The target was the plasmid stabilization system protein ParE from Flavobacterium.

Target sequence: MKEFKLIISRKAENQIEEVFLNYNLISDKVADNFLIQLYNCFNSINKNPTIFQVFKTHFRQVPIKKYPYLVIYSIENKNTIIILSVFHTSRDPSKKLR

Starting minibinder: DEEEVKILKEILNELIEELGKKIENIKNPEELEKAKKLHEKMKKIAKKFASLEDGEVTADSLIFRLNVRYFAFALKKLSQ

Predicted complex (target, then binder):
Amino acid sequence: MKEFKLIISRKAENQIEEVFLNYNLISDKVADNFLIQLYNCFNSINKNPTIFQVFKTHFRQVPIKKYPYLVIYSIENKNTIIILSVFHTSRDPSKKLR
Amino acid sequence: DEEEVKILKEILNELIEELGKKIENIKNPEELEKAKKLHEKMKKIAKKFASLEDGEVTADSLIFRLNVRYFAFALKKLSQ
């Protein structure tokens, strides 16, 4: 089984933190489950990084189960996965980079 | 960062101690219950990640960092 090195970009880390803090204002359980689903999403990407939908030429996107967010990532150097952003599914592309 | 996890563990220990002291002086029953629940969660997270080491950013190190930052935020809100 191939193992990829998974790197989380600073932008993605900040986005995840904002989402997590916002969910904690609503419910600790909802926020904790968001992290569980995010972790499962990262594991799925690491297991099979080429099976998910291509977003623009070399970027890929994976929905976070039960949450309205996409994980945007790329595959670099044959063995590295870079998590680039976590983006709300209902927003248009101009809002992805906020 | 090479020492980020070590620093986060030190911060969490400080938050646990600070909240423990604040709990002794909370008179409002609702506020006290919220503070006690937060305090127990801080201790659970400290225990869960006690063996976490510095190194590359992993899902575990990210989750630990996010929880510590949330605890700092939540403790500030109790002070307001």

All structures and outcomes here were computed, so better and worse refer to predicted interface quality rather than measured affinity.

The first mutant changed the binder's Ala72 to Gly and Lys77 to Arg, both in helix 3, and was predicted to bind better. Position 72 had no stable target contact either way, and Arg77 only grazed target Leu25, so the contacts hardly explained the gain. Both changes were kept.

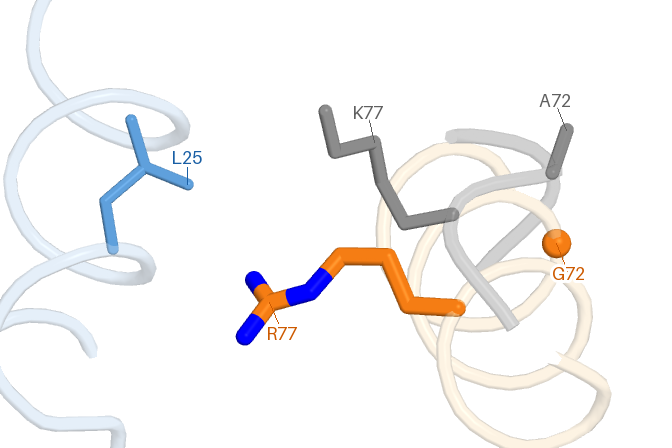
Lys77 to Arg and Ala72 to Gly with target Leu25, showing old side chains in gray, new ones in orange and target residues in blue. Each close-up shows one of several predicted models, with close polar atoms joined by dashes; a bond that most other predictions lack is treated as absent in the text.

Leu62 to Trp with Arg65 to Gln, also in helix 3, gave a poorer predicted binder than the best design so far. Leu62 had rested against target Ile8, Glu13 and Ile16, while Arg65 formed a salt bridge with Glu13. The mutant could not be placed reliably, perhaps because of tryptophan's bulk, the lost charge or both.

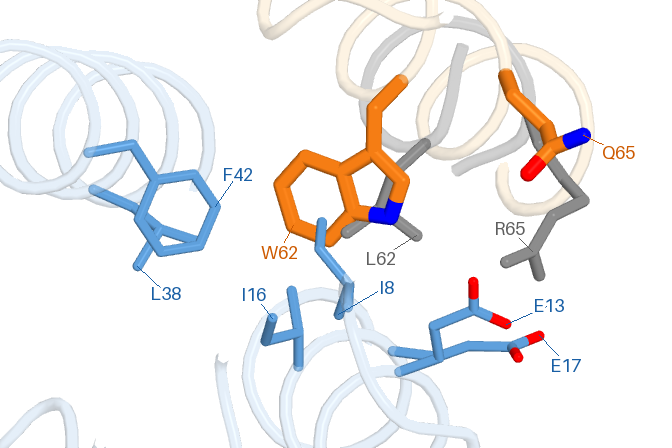
Leu62 to Trp and Arg65 to Gln, with target residues including Ile8, Glu13 and Ile16.

Changing Arg65 to Trp and Arg69 to Tyr was predicted to diminish binding greatly. These arginines, a helical turn apart, had paired with target Glu13 and Glu17. Neutral aromatics cannot make those salt bridges, which may explain why no convincing complex emerged.

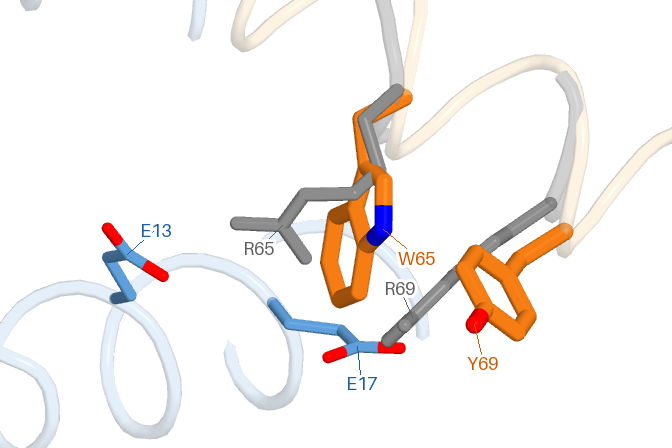
Arg65 to Trp and Arg69 to Tyr, overlaid on the earlier pose beside target Glu13 and Glu17.

At the same positions, Arg65 to His with Arg69 to Asn was inferior by the score. His65 made no lasting contact, and Asn69 offered target Glu17 a hydrogen bond in place of a salt bridge. New packing between binder Leu66 and target Ile16 apparently did not compensate.

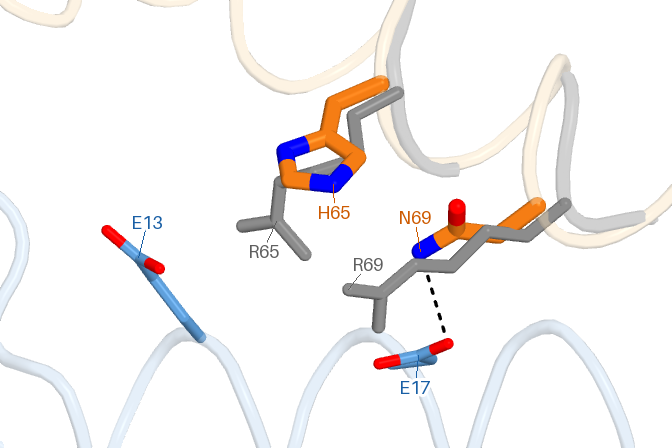
Arg65 to His and Arg69 to Asn, with target Glu13 and Glu17.

The next mutant combined Lys41 to Asn in helix 2 with Thr58 to Leu in the following loop, and was predicted to bind far worse. It removed the charge that had paired with target Asp32 and enlarged a residue that had only brushed target Ile8. Its placement was uncertain, and neither change could be blamed alone.

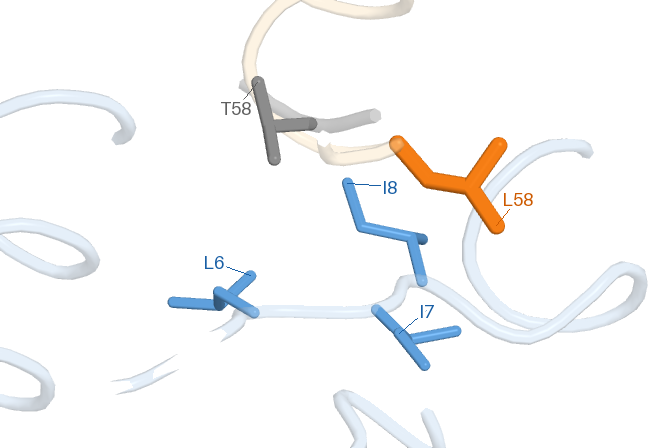
Thr58 to Leu, with target Leu6, Ile7 and Ile8.

Ala59 to Lys and Ile63 to Leu, early in helix 3, were predicted to make the design bind more weakly. Both original residues had leaned on target Tyr39. A long, charged lysine may have suited that surface poorly, but there was no dependable pose to confirm it.

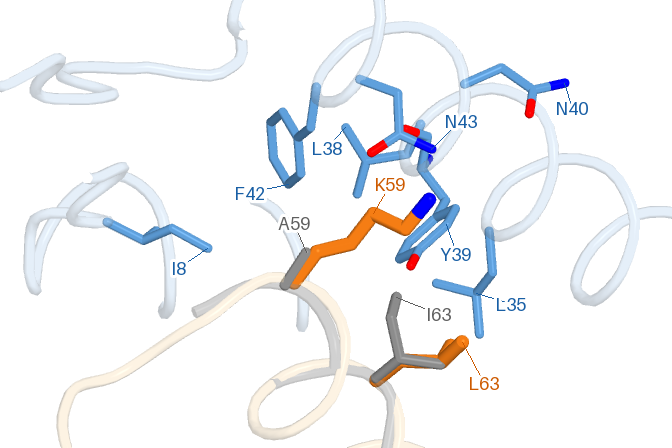
Ala59 to Lys and Ile63 to Leu, overlaid on the earlier pose near target Leu38, Tyr39 and Phe42.

Lys41 to Glu with Phe73 to Arg made a poorer predicted binder. The former put a negative charge where lysine had paired with target Asp32, and the latter replaced a helix 3 ring that had lain against target Leu25. Repulsion and lost hydrophobic contact were both plausible, though the mutant's position remained unresolved.

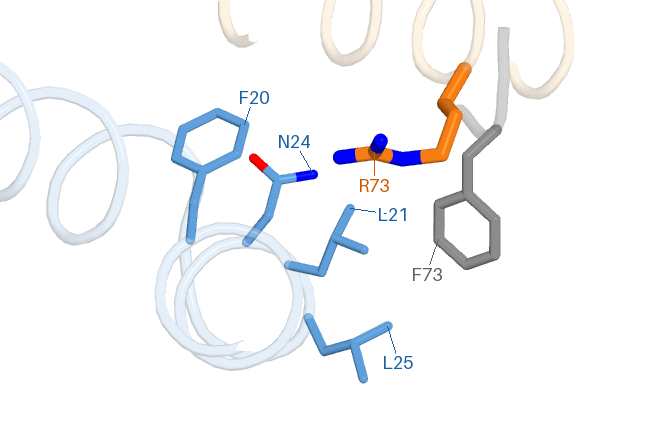
Phe73 to Arg, with target Phe20, Leu21, Asn24 and Leu25.

Changing Asn67 to Phe and Arg69 to Met in helix 3 was predicted to boost binding greatly. Asn67 had only skimmed target Phe20 and Leu35, whereas Phe67 packed against Leu35. Met69 gave up the salt bridge to target Glu17 and settled on Phe20 and Leu21. Covering these nonpolar residues probably helped, although neither change was tested alone.

Contacts shifted elsewhere too. Binder Lys48 and Phe49 took over from Ala59 on target Tyr39, and binder Val57 gained a backbone hydrogen bond with target Ile8. Binder Tyr70 and Phe73 lost their packing against target Asn24 and Leu25, respectively. This mutant became the best design so far.

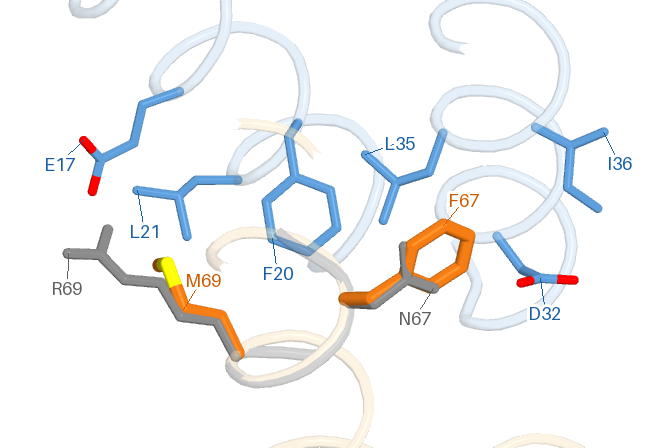
Asn67 to Phe and Arg69 to Met near target Glu17, Phe20, Leu21 and Leu35, with the old binder overlaid on the new pose.

On that background, Phe49 to Val in helix 2 with Leu66 to Gln in helix 3 was far inferior by the score. Phe49 had contacted target Tyr39, and Leu66 had sat among target Glu17, Phe20 and Leu35. Shrinking one and making the other polar probably undermined hydrophobic packing, though no reliable complex was obtained.

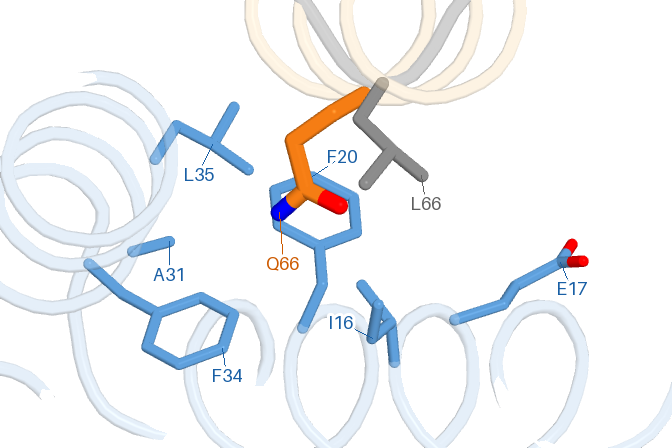
Leu66 to Gln, overlaid on the earlier pose near target Glu17, Phe20 and Leu35.

A mutant with Val57 to Ile and Leu66 to Phe was predicted to bind much more weakly. Besides its backbone bond, the loop residue Val57 had touched target Ile8 and Glu13. Both replacements were nonpolar but larger, so crowding was a possible cause, which the uncertain pose could not confirm.

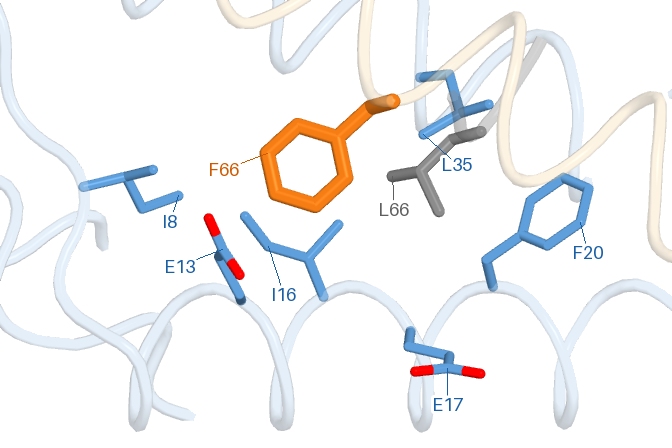
Leu66 to Phe, with target residues including Glu17, Phe20 and Leu35.

Phe49 to Leu with Glu56 to Asp gave a much poorer predicted binder. Leucine removed the ring that had met target Tyr39, and aspartate shortened the loop side chain that had formed a salt bridge with target Lys5. Shape or reach may have mattered, but the new contacts could not be established.

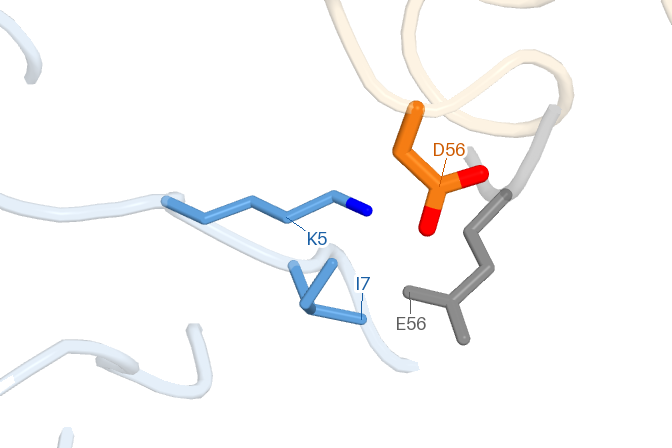
Glu56 to Asp, overlaid on the earlier pose beside target Lys5 and Ile7.

With Thr58 to Val and Leu66 to Phe, the design was predicted to bind far worse. The binder adopted a different pose, in which Val58 lost threonine's contact with target Lys5 and Phe66 lay on target Leu38, Tyr39 and Phe42. This again suggested that phenylalanine fitted leucine's site poorly, although it was never tried alone.

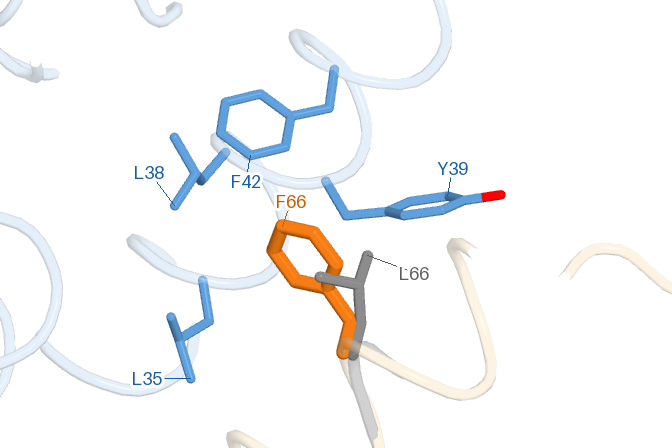
Leu66 to Phe near target Leu35, Leu38, Tyr39 and Phe42, with the old binder overlaid on the new pose.

Lys41 to Ser together with Val57 to Ile was predicted to diminish binding sharply. Ser41 lost the salt bridge to target Asp32, while Ile57 kept its backbone bond and packing with target Ile8 but left Glu13. Binder Thr58 also came away from target Lys5. These losses seemed to outweigh a new contact between binder Phe73 and target Phe20.

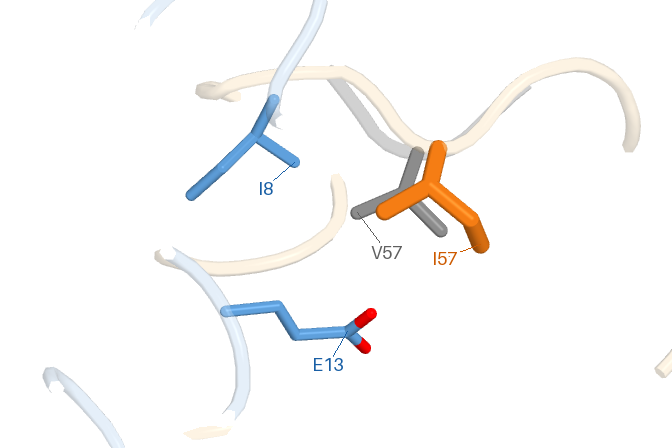
Val57 to Ile, with target Ile8 and Glu13.

The mutant carrying Glu56 to Phe and Ala59 to Val was far inferior by the score. Val59 preserved alanine's backbone hydrogen bond to target Leu6 and its packing with Leu6 and Phe42. However, Phe56 lost the salt bridge to target Lys5, and binder Val57 let go of target Ile8 and Glu13, suggesting a loosened loop.

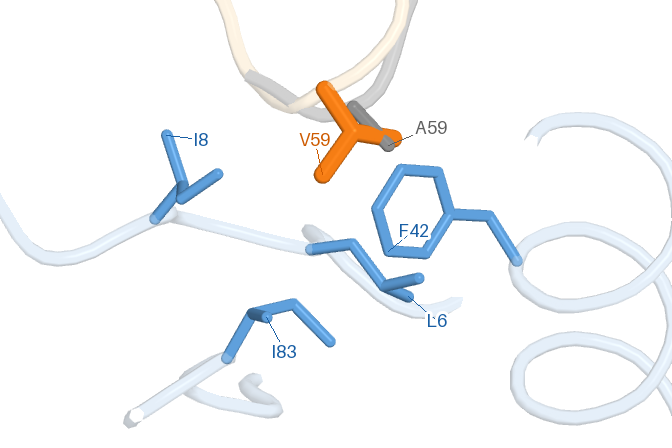
Ala59 to Val, with target Leu6, Ile8, Phe42 and Ile83.

Ala59 to Leu with Tyr70 to Asn, both in helix 3, yielded a poorer predicted binder. Leu59 additionally reached target Ile8 and Ile83, and Asn70 traded contact with target Asp32 for hydrogen bonds to Asn24 and the Asp28 backbone. Despite further gains along the helix, binder Val57 again lost its backbone bond and packing, perhaps because the larger residue at 59 displaced the loop.

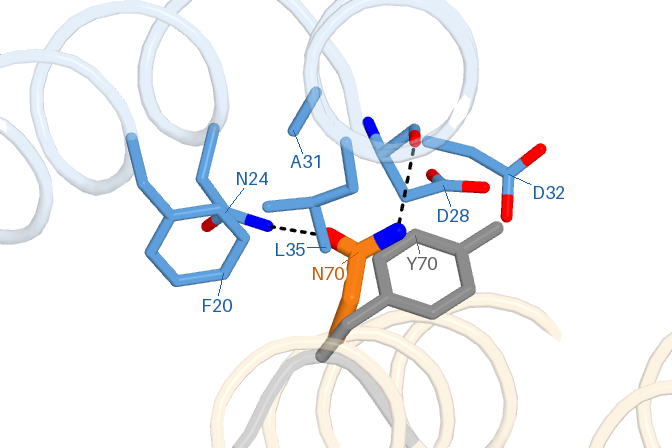
Tyr70 to Asn, with target residues including Phe20, Asn24, Asp28 and Asp32.

Changing Leu62 to His and Arg65 to Lys produced a design predicted to bind much more weakly. Leu62 had nestled against target Ile8, Glu13 and Ile16, and Arg65 by now bridged both Glu13 and Glu17. No trustworthy pose emerged, but histidine may have been too polar, or lysine less able to span the glutamates.

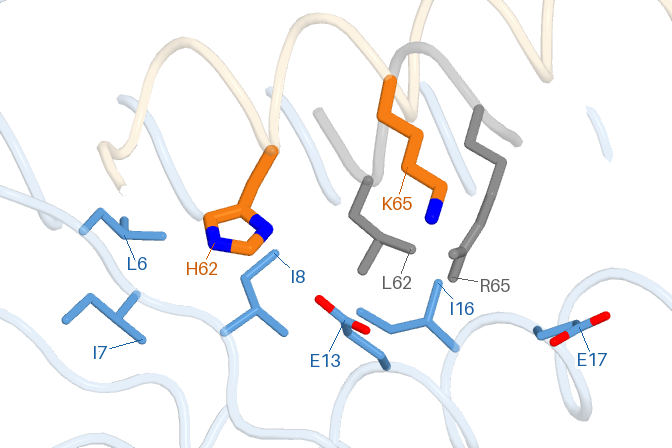
Leu62 to His and Arg65 to Lys, with target residues including Ile8, Glu13, Ile16 and Glu17.

The mutant pairing Ile63 to Met with Tyr70 to Asn was predicted to bind more tightly. The flexible Met63 retained isoleucine's contacts with target Leu38, Tyr39 and Phe42 and added Leu35. Asn70 stayed against target Phe20 and Asp28 and again hydrogen bonded to Asn24 and the Asp28 backbone.

Nearby, binder Phe73 met target Phe20, binder Ala74 met target Asp28, and binder Arg77 exchanged packing against Asp28 for a hydrogen bond to target Asn24. Asn70 had also appeared in a poorer mutant, so its partner change seemed to matter. Both changes were carried forward.

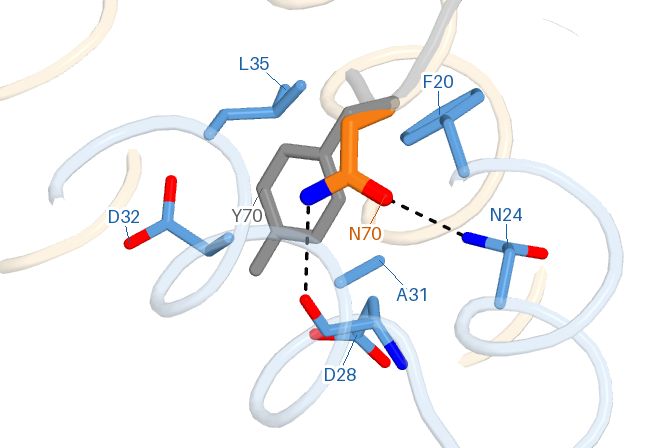
Tyr70 to Asn, shown with target Phe20, Asn24, Asp28, Ala31, Asp32 and Leu35.

Lys41 to His with Asp60 to Glu left predicted binding about the same. His41 replaced the salt bridge to target Asp32 with a hydrogen bond, and Glu60, in helix 3, lost the salt bridge to target Lys2. Binder Glu56 gained packing with target Lys5, but the binder's Val57 backbone bond and some packing by Leu62 and Phe73 disappeared. The contacts did not explain why this cost so little, and the changes were not kept.

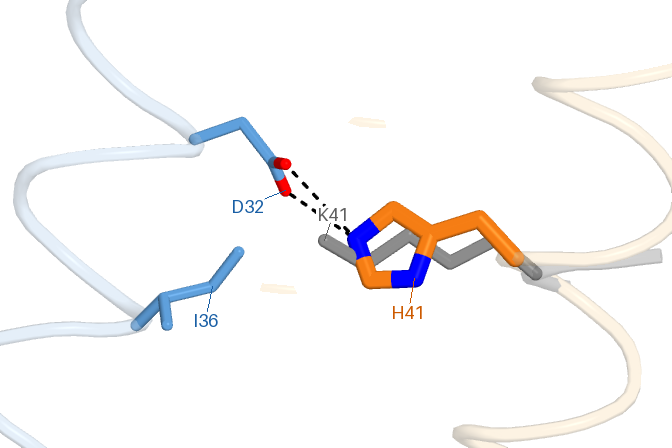
Lys41 to His, with target Asp32 and Ile36.

The best design overall carried Ile63 to Met, Asn67 to Phe, Arg69 to Met, Tyr70 to Asn, Ala72 to Gly and Lys77 to Arg. It was predicted to bind far better than the starting design, with a confidently modelled interface.

Final sequence: DEEEVKILKEILNELIEELGKKIENIKNPEELEKAKKLHEKMKKIAKKFASLEDGEVTADSLMFRLFVMNFGFALKRLSQ

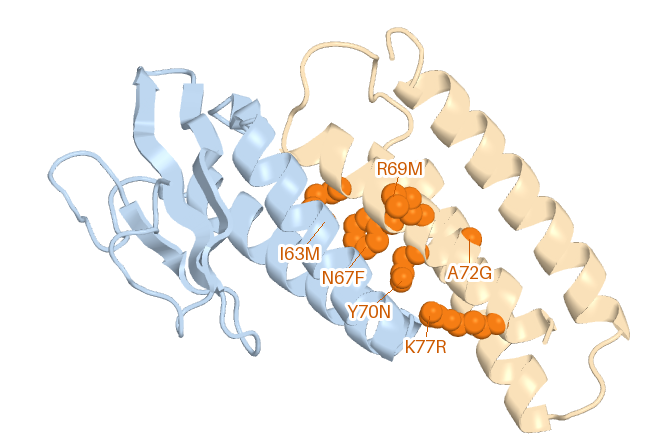
The final complex, with the target in pale blue, the binder in pale orange and side chains that differ from the start as orange spheres.

Taken together, the predictions favored a nonpolar face on binder helix 3 laid across the target's helices. Leu62 covered target Ile8 and Ile16, and Met63 covered target Leu35, Leu38, Tyr39 and Phe42. Binder Leu66, Phe67, Met69 and Phe73 shared the surface formed by target Phe20, Leu21 and Leu35, while Lys48 and Phe49 reached target Tyr39 from helix 2.

Around that face, they favored complementary polar residues: Arg65 for target Glu13 and Glu17, Glu56 for target Lys5, and Asn70 and Arg77 for target Asn24 and Asp28. Lys41 suited target Asp32, though histidine was tolerated. The small Val57 and Ala59 lay backbone to backbone with the target strand at Ile8 and Leu6.

The predictions argued against extra bulk at binder positions 57, 59, 62 and 66, polar residues at 62 and 66, smaller residues at 49, and replacing Glu56 or Arg65. Because every mutant carried two changes, each of these preferences remained an inference from pairs.